Client: What is the target, and where is its binding site?

Consultant: It is an acyl carrier protein from Streptomyces varsoviensis, from a family that carries growing acyl chains between enzymes. The site is a mostly helical surface, edged by loops, that mixes acidic and hydrophobic side chains.

Client: The binder is a nanobody, and I number both chains sequentially, without an antibody scheme.

Target: MVRDDIVDLMVSTFEVAPDDIRDDAGLEELGLDSMAQVELADRVGATLGLDIPEEEFTGNSTLGDIVEAVQRRQERQKEARSS

Starting design: QVQLVESGGGLVQAGGSLRLSCVVSGSTISDNLMGWYRQAPGKQRELVAAITGGGRTKYVDSVKGRFTISKDNAKKTVYLQMNSLKPEDTADYFCNLRSFGRGGLDVWGQGTQVTVSS

Co-folded model of the target and the binder:
């Protein structure tokens, strides 16, 4: 779910080649420069209704890292709303 | 054609402040990603701060709490308020306008020099 949404944005908006996408691929390795990383975080946040801190999306982050970070944010938001 | 013109650089003592401006012509900025980069001699250009179309901001760790990016959509102007300046902030500062997707933009200004003396 989260992974699929992120991958869809990478392919559609940022034109990342689908064959290059792996969980251990770094964002810079996929051709996403610093500004692209900012935009990706913003669009992921908008798509999922989350406020994602900028440090979660760095050039050293892998796809797996950002999926995990976004899932953690989504769970935190769910817990806050249920209280 | 889209053009970006930076201003506000200069010589300042350590601990001082400067405010950079980037005026955009030929496009709006309300839906575009705006950024400030810097490049010191012999170093790679690095992102300093970014502001999204919706106003969300990002900063490199070395400037958090000292620098503030902002914009005025009506004036098509992006600002960088730089406080508590350090000699290591000395660099050419460049404004960048980005959009992503079909027909995406990637436009740079010519830069403005900031020199921080100890």
């Amino acid at each position: 779910m989260v992974r699929d949404d992120i991958v869809d944005l990478m392919v559609s908006t940022f034109e990342v080649a689908p064959d290059d996408i792996r969980d251990d691929a770094g964002l810079e390795e996929l051709g996403l420069d610093s500004m692209a990383q900012v935009e990706l975080a913003d669009r992921v946040g908008a798509t999922l209704g989350l406020d994602i801190p900028e440090e979660e999306f760095t050039g050293n982050s892998t796809l797996g890292d950002i999926v995990e970070a976004v899932q953690r944010r989504q769970e935190r938001q769910k817990e806050a709303r249920s209280s | 054609q889209v053009q970006l013109v930076e201003s506000g650089g200069g010589l300042v003592q350590a601990g001082g402040s400067l405010r950079l401006s980037c005026v955009v012509s030929g496009s709006t900025i309300s839906d575009n990603l705006m950024g400030w980069y810097r490049q010191a001699p012999g170093k790679q250009r690095e992102l300093v701060a970014a502001i999204t179309g919706g106003g969300r901001t990002k900063y490199v760790d070395s400037v958090k709490g000292r620098f503030t990016i902002s914009k005025d959509n009506a004036k098509k102007t992006v600002y960088l308020q730089m406080n508590s300046l350090k000699p290591e902030d000395t660099a050419d500062y460049f404004c960048n306008l980005r959009s992503f997707g079909r027909g995406g933009l990637d436009v740079w200004g010519q830069g403005t020099q900031v020199t921080v003396s100890s």

What do your answers rest on?

Consultant: Every structure and binding outcome here is computed, and nothing is measured.

Client: The first round replaces G with P at position 101, in CDR3. Does that bind worse than the starting design?

Consultant: No, it is predicted to be equivalent. Glycine makes a backbone hydrogen bond with the target's T13. Proline, which has no amide hydrogen, rests against T13 instead, and the binder's R56 gains contact with the target's D42. The hydrogen bond seems dispensable. We keep glycine.

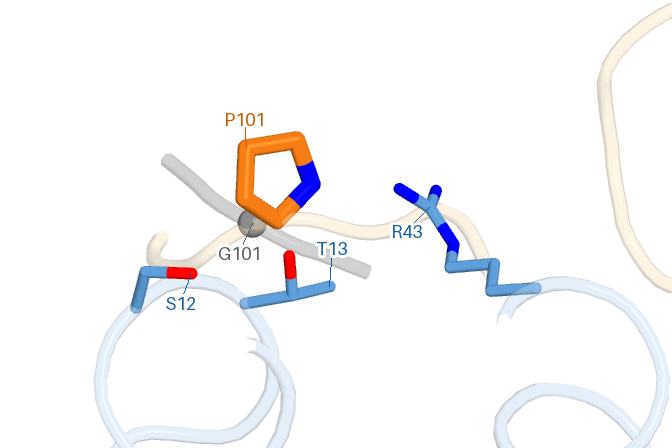
G to P at position 101 near the target's S12, T13 and R43, with the old side chain gray, the new one orange and target residues blue. Only one of the repeated predictions is pictured each time, with dashes for its possible hydrogen bonds; the text counts only contacts that most of the models share.

Client: Tell me plainly whether K to E at position 58, in CDR2, helps or harms.

Consultant: Neither, by the prediction. Both side chains lie against the target's V38 and E54. Glutamate puts like charges close together, and the contacts don't explain why that is tolerated. Lysine stays.

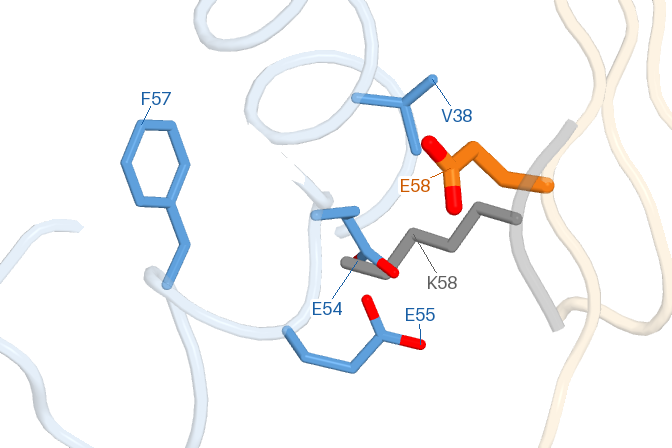
K to E at position 58, with the target's V38, E54, E55 and F57.

Client: Would A to V at position 50, in CDR2, tighten or loosen the grip?

Consultant: The modelled grip hardly changes. Alanine touches the target's V38, and valine reaches M35 too. The binder's L33 gains the target's E39, but its L47 loses the target's S34 and M35. These shifts may cancel, and alanine stays.

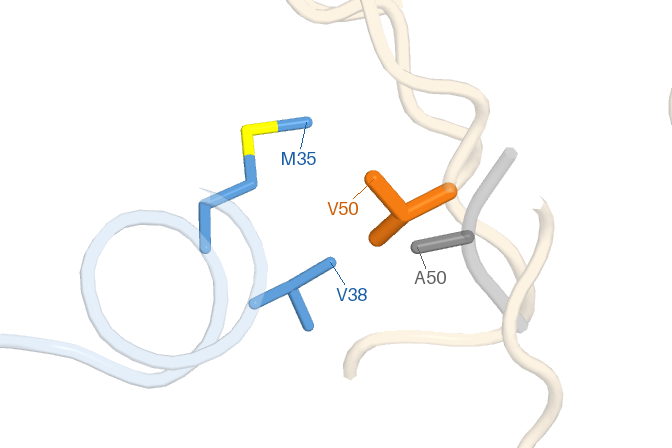
A to V at position 50, beside the target's M35 and V38.

Client: Does M to S at position 34, in CDR1, gain or lose affinity?

Consultant: Neither; predicted affinity is conserved. Both residues only graze the target's M35, so there is probably little to lose. We keep methionine.

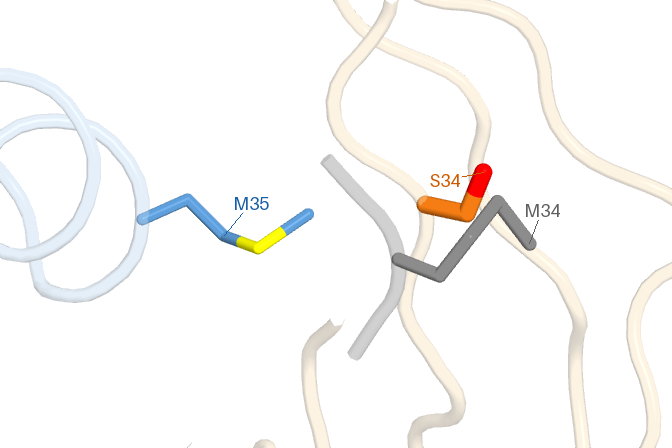
M to S at position 34, with the target's M35.

Client: Is T to V at position 57, in CDR2, worse than the best design so far?

Consultant: No, the computed binding is similar. Valine swaps a hydroxyl for a methyl group, but either residue merely brushes the target's E54. Threonine remains.

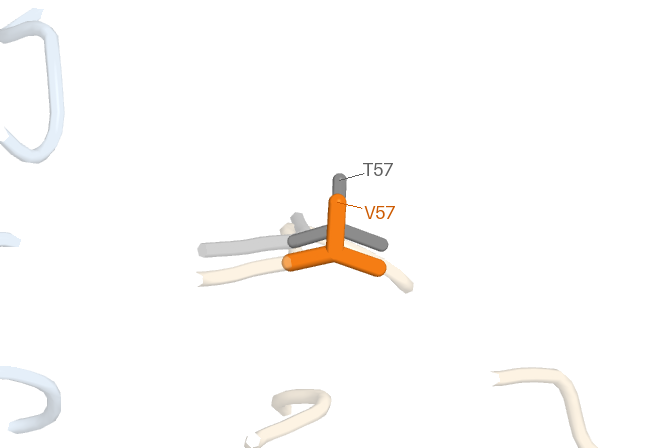
T to V at position 57, with no target residue near enough to draw.

Client: Does R to L at position 98, in CDR3, help or harm?

Consultant: It harms predicted binding. Arginine forms a salt bridge with the target's D33 and lies against M35. Leucine cannot supply the charge, a likely cause, though the variant's placement is too uncertain to read new contacts. Arginine stays.

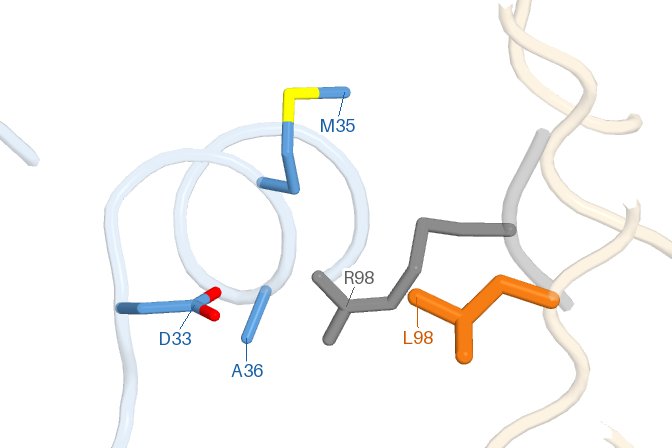
R to L at position 98, with the target's D33, M35 and A36.

Client: Would L to H at position 33, in CDR1, tighten the grip or loosen it?

Consultant: It is predicted to loosen it greatly. Leucine makes a hydrophobic contact with the target's M35. With histidine, no reliable arrangement emerges. A rigid, polar ring may fit poorly here, and we keep leucine.

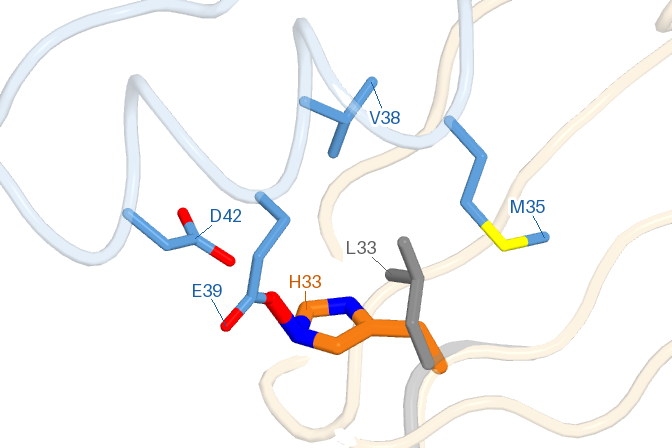
L to H at position 33, near the target's M35, V38, E39 and D42.

Client: Does L to W at position 33 gain or lose affinity?

Consultant: It loses a great deal of predicted affinity. Again no dependable complex takes the place of leucine's contact with the target's M35. Tryptophan is much more hydrophobic than histidine, so I suspect their shared problem is ring bulk. Leucine stays.

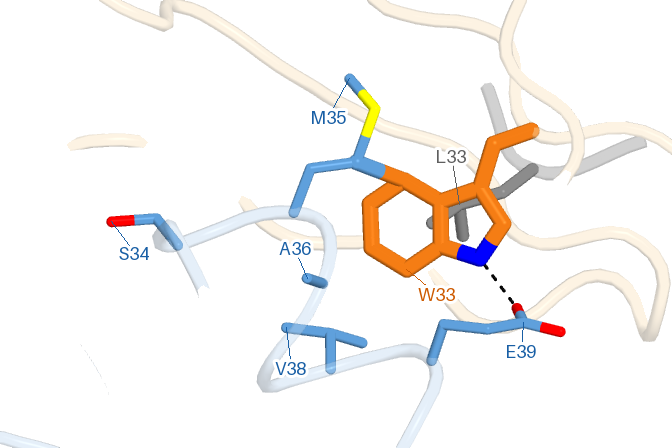
L to W at position 33, with the target's S34, M35, A36, V38 and E39.

Client: Is F to E at position 100, in CDR3, worse at binding?

Consultant: Yes, it is predicted to be worse. Phenylalanine covers the target's F14, A36 and E39. The variant's pose is uncertain, but glutamate would remove the ring and bring negative charge toward E39, and either could hurt. The starting design is still the best so far.

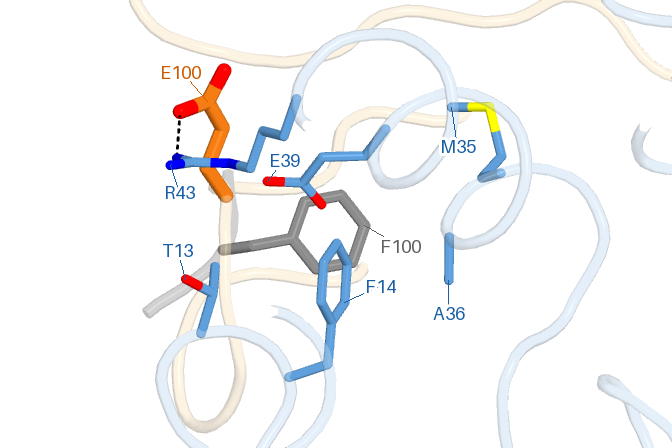
F to E at position 100, with the target's T13, F14, M35, A36, E39 and R43.

Client: Plainly, does G to R at position 54, in CDR2, help or harm?

Consultant: It helps, according to the prediction. Glycine has no lasting contact, whereas arginine reaches the target's D42 and A46 and forms a salt bridge with D42. The binder's T52 also gains a hydrogen bond to that aspartate, and its R56 settles against it. Engaging this acid more fully probably explains the gain. This becomes the best design so far.

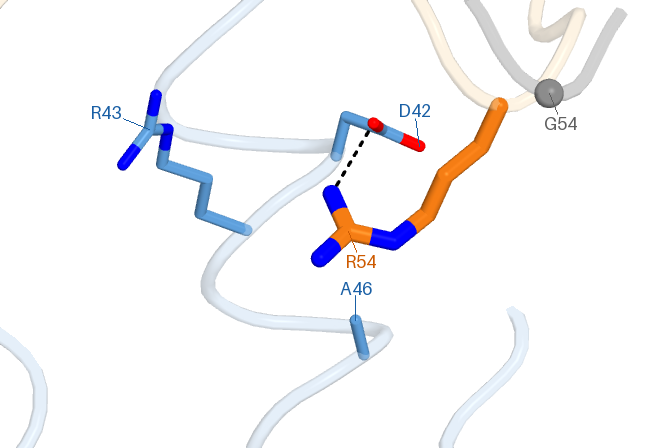
G to R at position 54, with the target's D42, R43 and A46.

Client: On that design, would K to L at position 58 tighten or loosen the grip?

Consultant: Loosen it, in the model. Leucine keeps lysine's contacts with the target's V38 and E54, and the binder's L33, T52 and R56 all gain contact with V38, so lost packing is no explanation. Since glutamate was tolerated, the position may prefer a polar tip. Lysine stays.

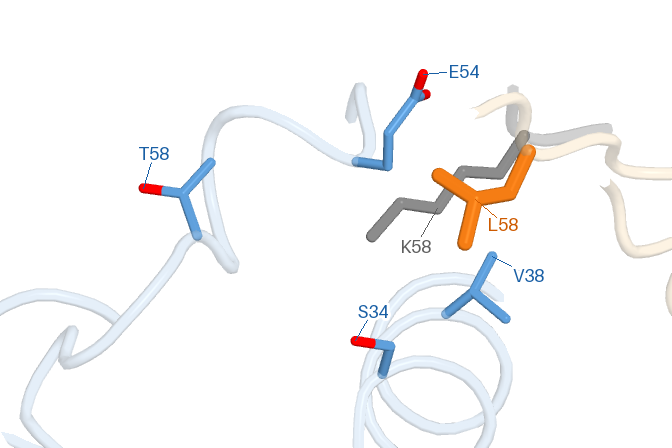
K to L at position 58, with the target's S34, V38, E54 and T58.

Client: Does K to R at position 58 gain or lose affinity?

Consultant: It gains predicted affinity. Arginine keeps the contacts with the target's V38 and E54, then adds a salt bridge with E54 and hydrogen bonds to the backbone of E54 and F57. The binder's R56 also pairs with the target's D51. Lysine is positive too, so arginine's reach and broad hydrogen-bonding tip probably make the difference. We carry R58 forward with R54.

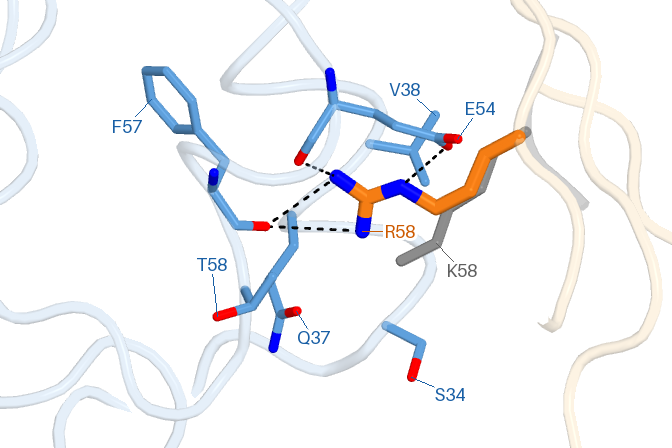
K to R at position 58, with the target's S34, Q37, V38, E54, F57 and T58.

Client: Is Y to N at position 59, in CDR2, worse than the best design so far?

Consultant: No, the prediction is about level. Both residues scarcely reach the target's E54. A salt bridge appears between the binder's K64 and the target's E55, with no evident benefit. Tyrosine stays.

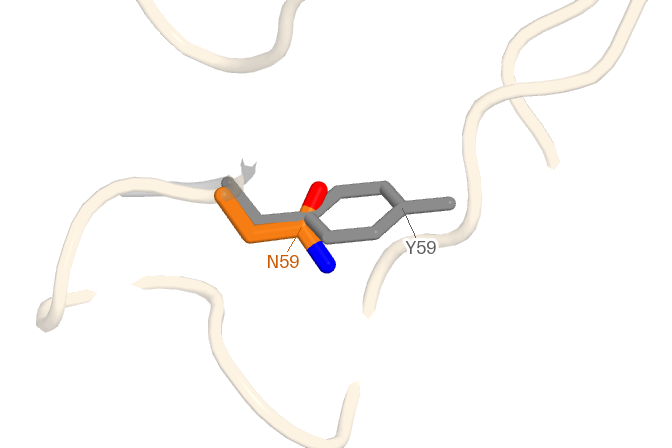
Y to N at position 59, with no target residue close enough to show.

Client: This round combines A to S at position 50 with three CDR3 replacements: N to D at position 96, F to I at position 100 and G to K at position 101. Do they help or harm?

Consultant: They harm predicted binding severely. On the target, the original residues touch V38 from position 50, M35 from 96, F14, A36 and E39 from 100, and T13 from 101. The variant has no trustworthy pose. Losing the ring or placing an acid beside M35 could matter, but no single replacement can be blamed. None is kept.

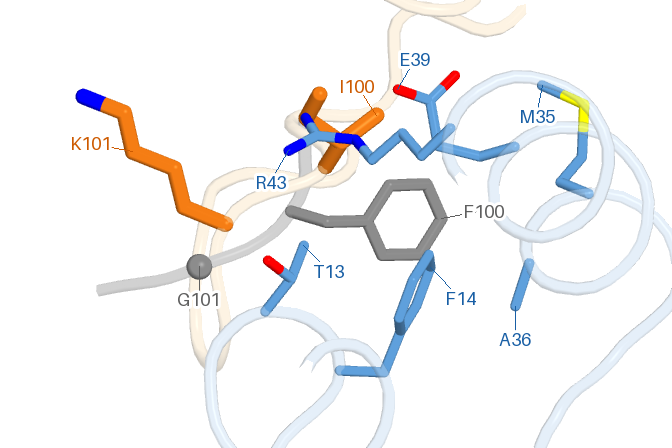
F to I at position 100 and G to K at position 101, laid onto the earlier design's pose, with the target's T13, F14, M35, A36, E39 and R43.

Client: Would R to Y at position 98 tighten or loosen the grip?

Consultant: The expected grip is looser. Tyrosine gives up the salt bridge with the target's D33 and only skims M35. The binder's T52 and R56 gain packing around the target's V38, while R56 loses its pairing with the target's D51. Both uncharged replacements at 98 fare worse, suggesting that the bridge to D33 matters. Arginine stays.

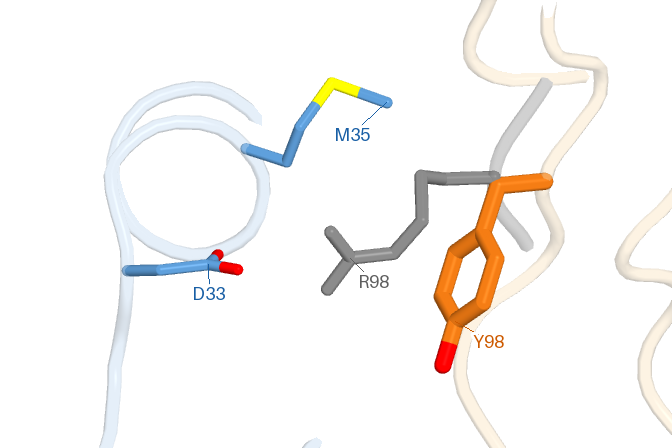
R to Y at position 98, with the target's D33 and M35.

Client: Does R to S at position 56, in CDR2, gain or lose affinity?

Consultant: Neither; computed affinity holds. Arginine touches the target's D42, pairs with D51 and hydrogen bonds to the backbone of I52. Serine makes just a hydrogen bond to D42, and the binder's R58 loses its salt bridge with the target's E54. Evidently not every salt bridge is essential. The best design so far is unchanged.

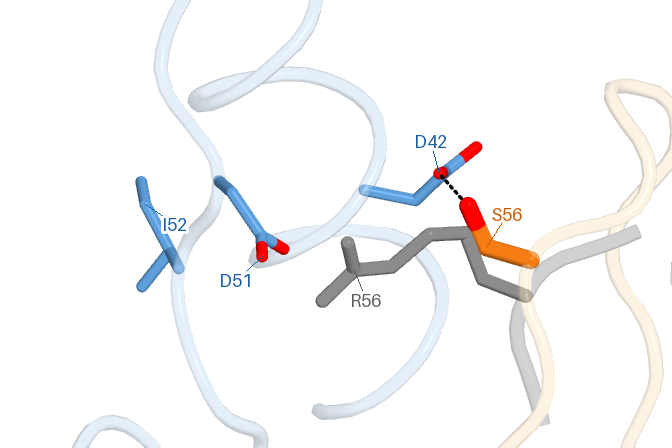
R to S at position 56, with the target's D42, D51 and I52.

Client: Take N to V at position 32, in CDR1, L to A at position 33, R to M at position 56 and F to W at position 100 together. Is that worse at binding?

Consultant: No, it is predicted to be far better. Tryptophan keeps the target's F14, A36 and E39 and extends to T13 and M35. Methionine trades arginine's polar bonds for packing against the target's V38, A41, D42 and E54. Alanine only grazes the target's M35 and E39, where leucine pressed on M35, and position 32 has no steady contact before or after. The binder's T52 gains the target's V38, and its R58 hydrogen bonds to the side chain and backbone of the target's S34.

Broader hydrophobic coverage is a plausible cause, perhaps with alanine making room for tryptophan, but no replacement can be credited alone. All are kept.

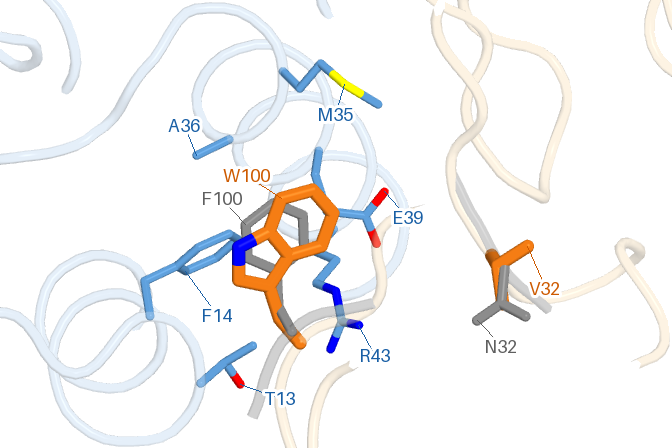
F to W at position 100 and N to V at position 32, with the target's T13, F14, M35, A36, E39 and R43.

Client: Which design is best overall?

Consultant: That one, carrying V32, A33, R54, M56, R58 and W100. Its interface is modelled with confidence, and it is predicted to bind far better than the start.

Final design: QVQLVESGGGLVQAGGSLRLSCVVSGSTISDVAMGWYRQAPGKQRELVAAITGRGMTRYVDSVKGRFTISKDNAKKTVYLQMNSLKPEDTADYFCNLRSWGRGGLDVWGQGTQVTVSS

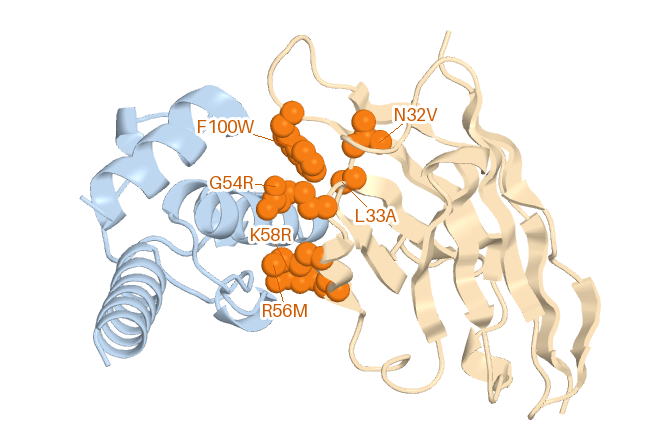
The whole final complex, with the target pale blue, the binder pale orange and side chains that differ from the start as orange spheres.

Client: So what does this target want from a binder?

Consultant: The predictions favor hydrophobic coverage of the target's M35 and V38, flanked by arginines that meet its acids. Those arginines sit at binder positions 98, 54 and 58, facing the target's D33, D42 and E54 respectively, with 58 also bonding to target backbone. The binder's T52 adds a hydrogen bond to the target's D42, and its framework residues Y37 and L47 rest on the target's M35.

Binder position 100 appears to want a large aromatic side chain over the target's F14 and A36. Methionine at 56 and alanine at 33 accompany tryptophan in the best design, though their support comes only from that combination. The predictions argue against bulky rings at binder position 33, leucine at 58, glutamate at 100 and giving up arginine at 98.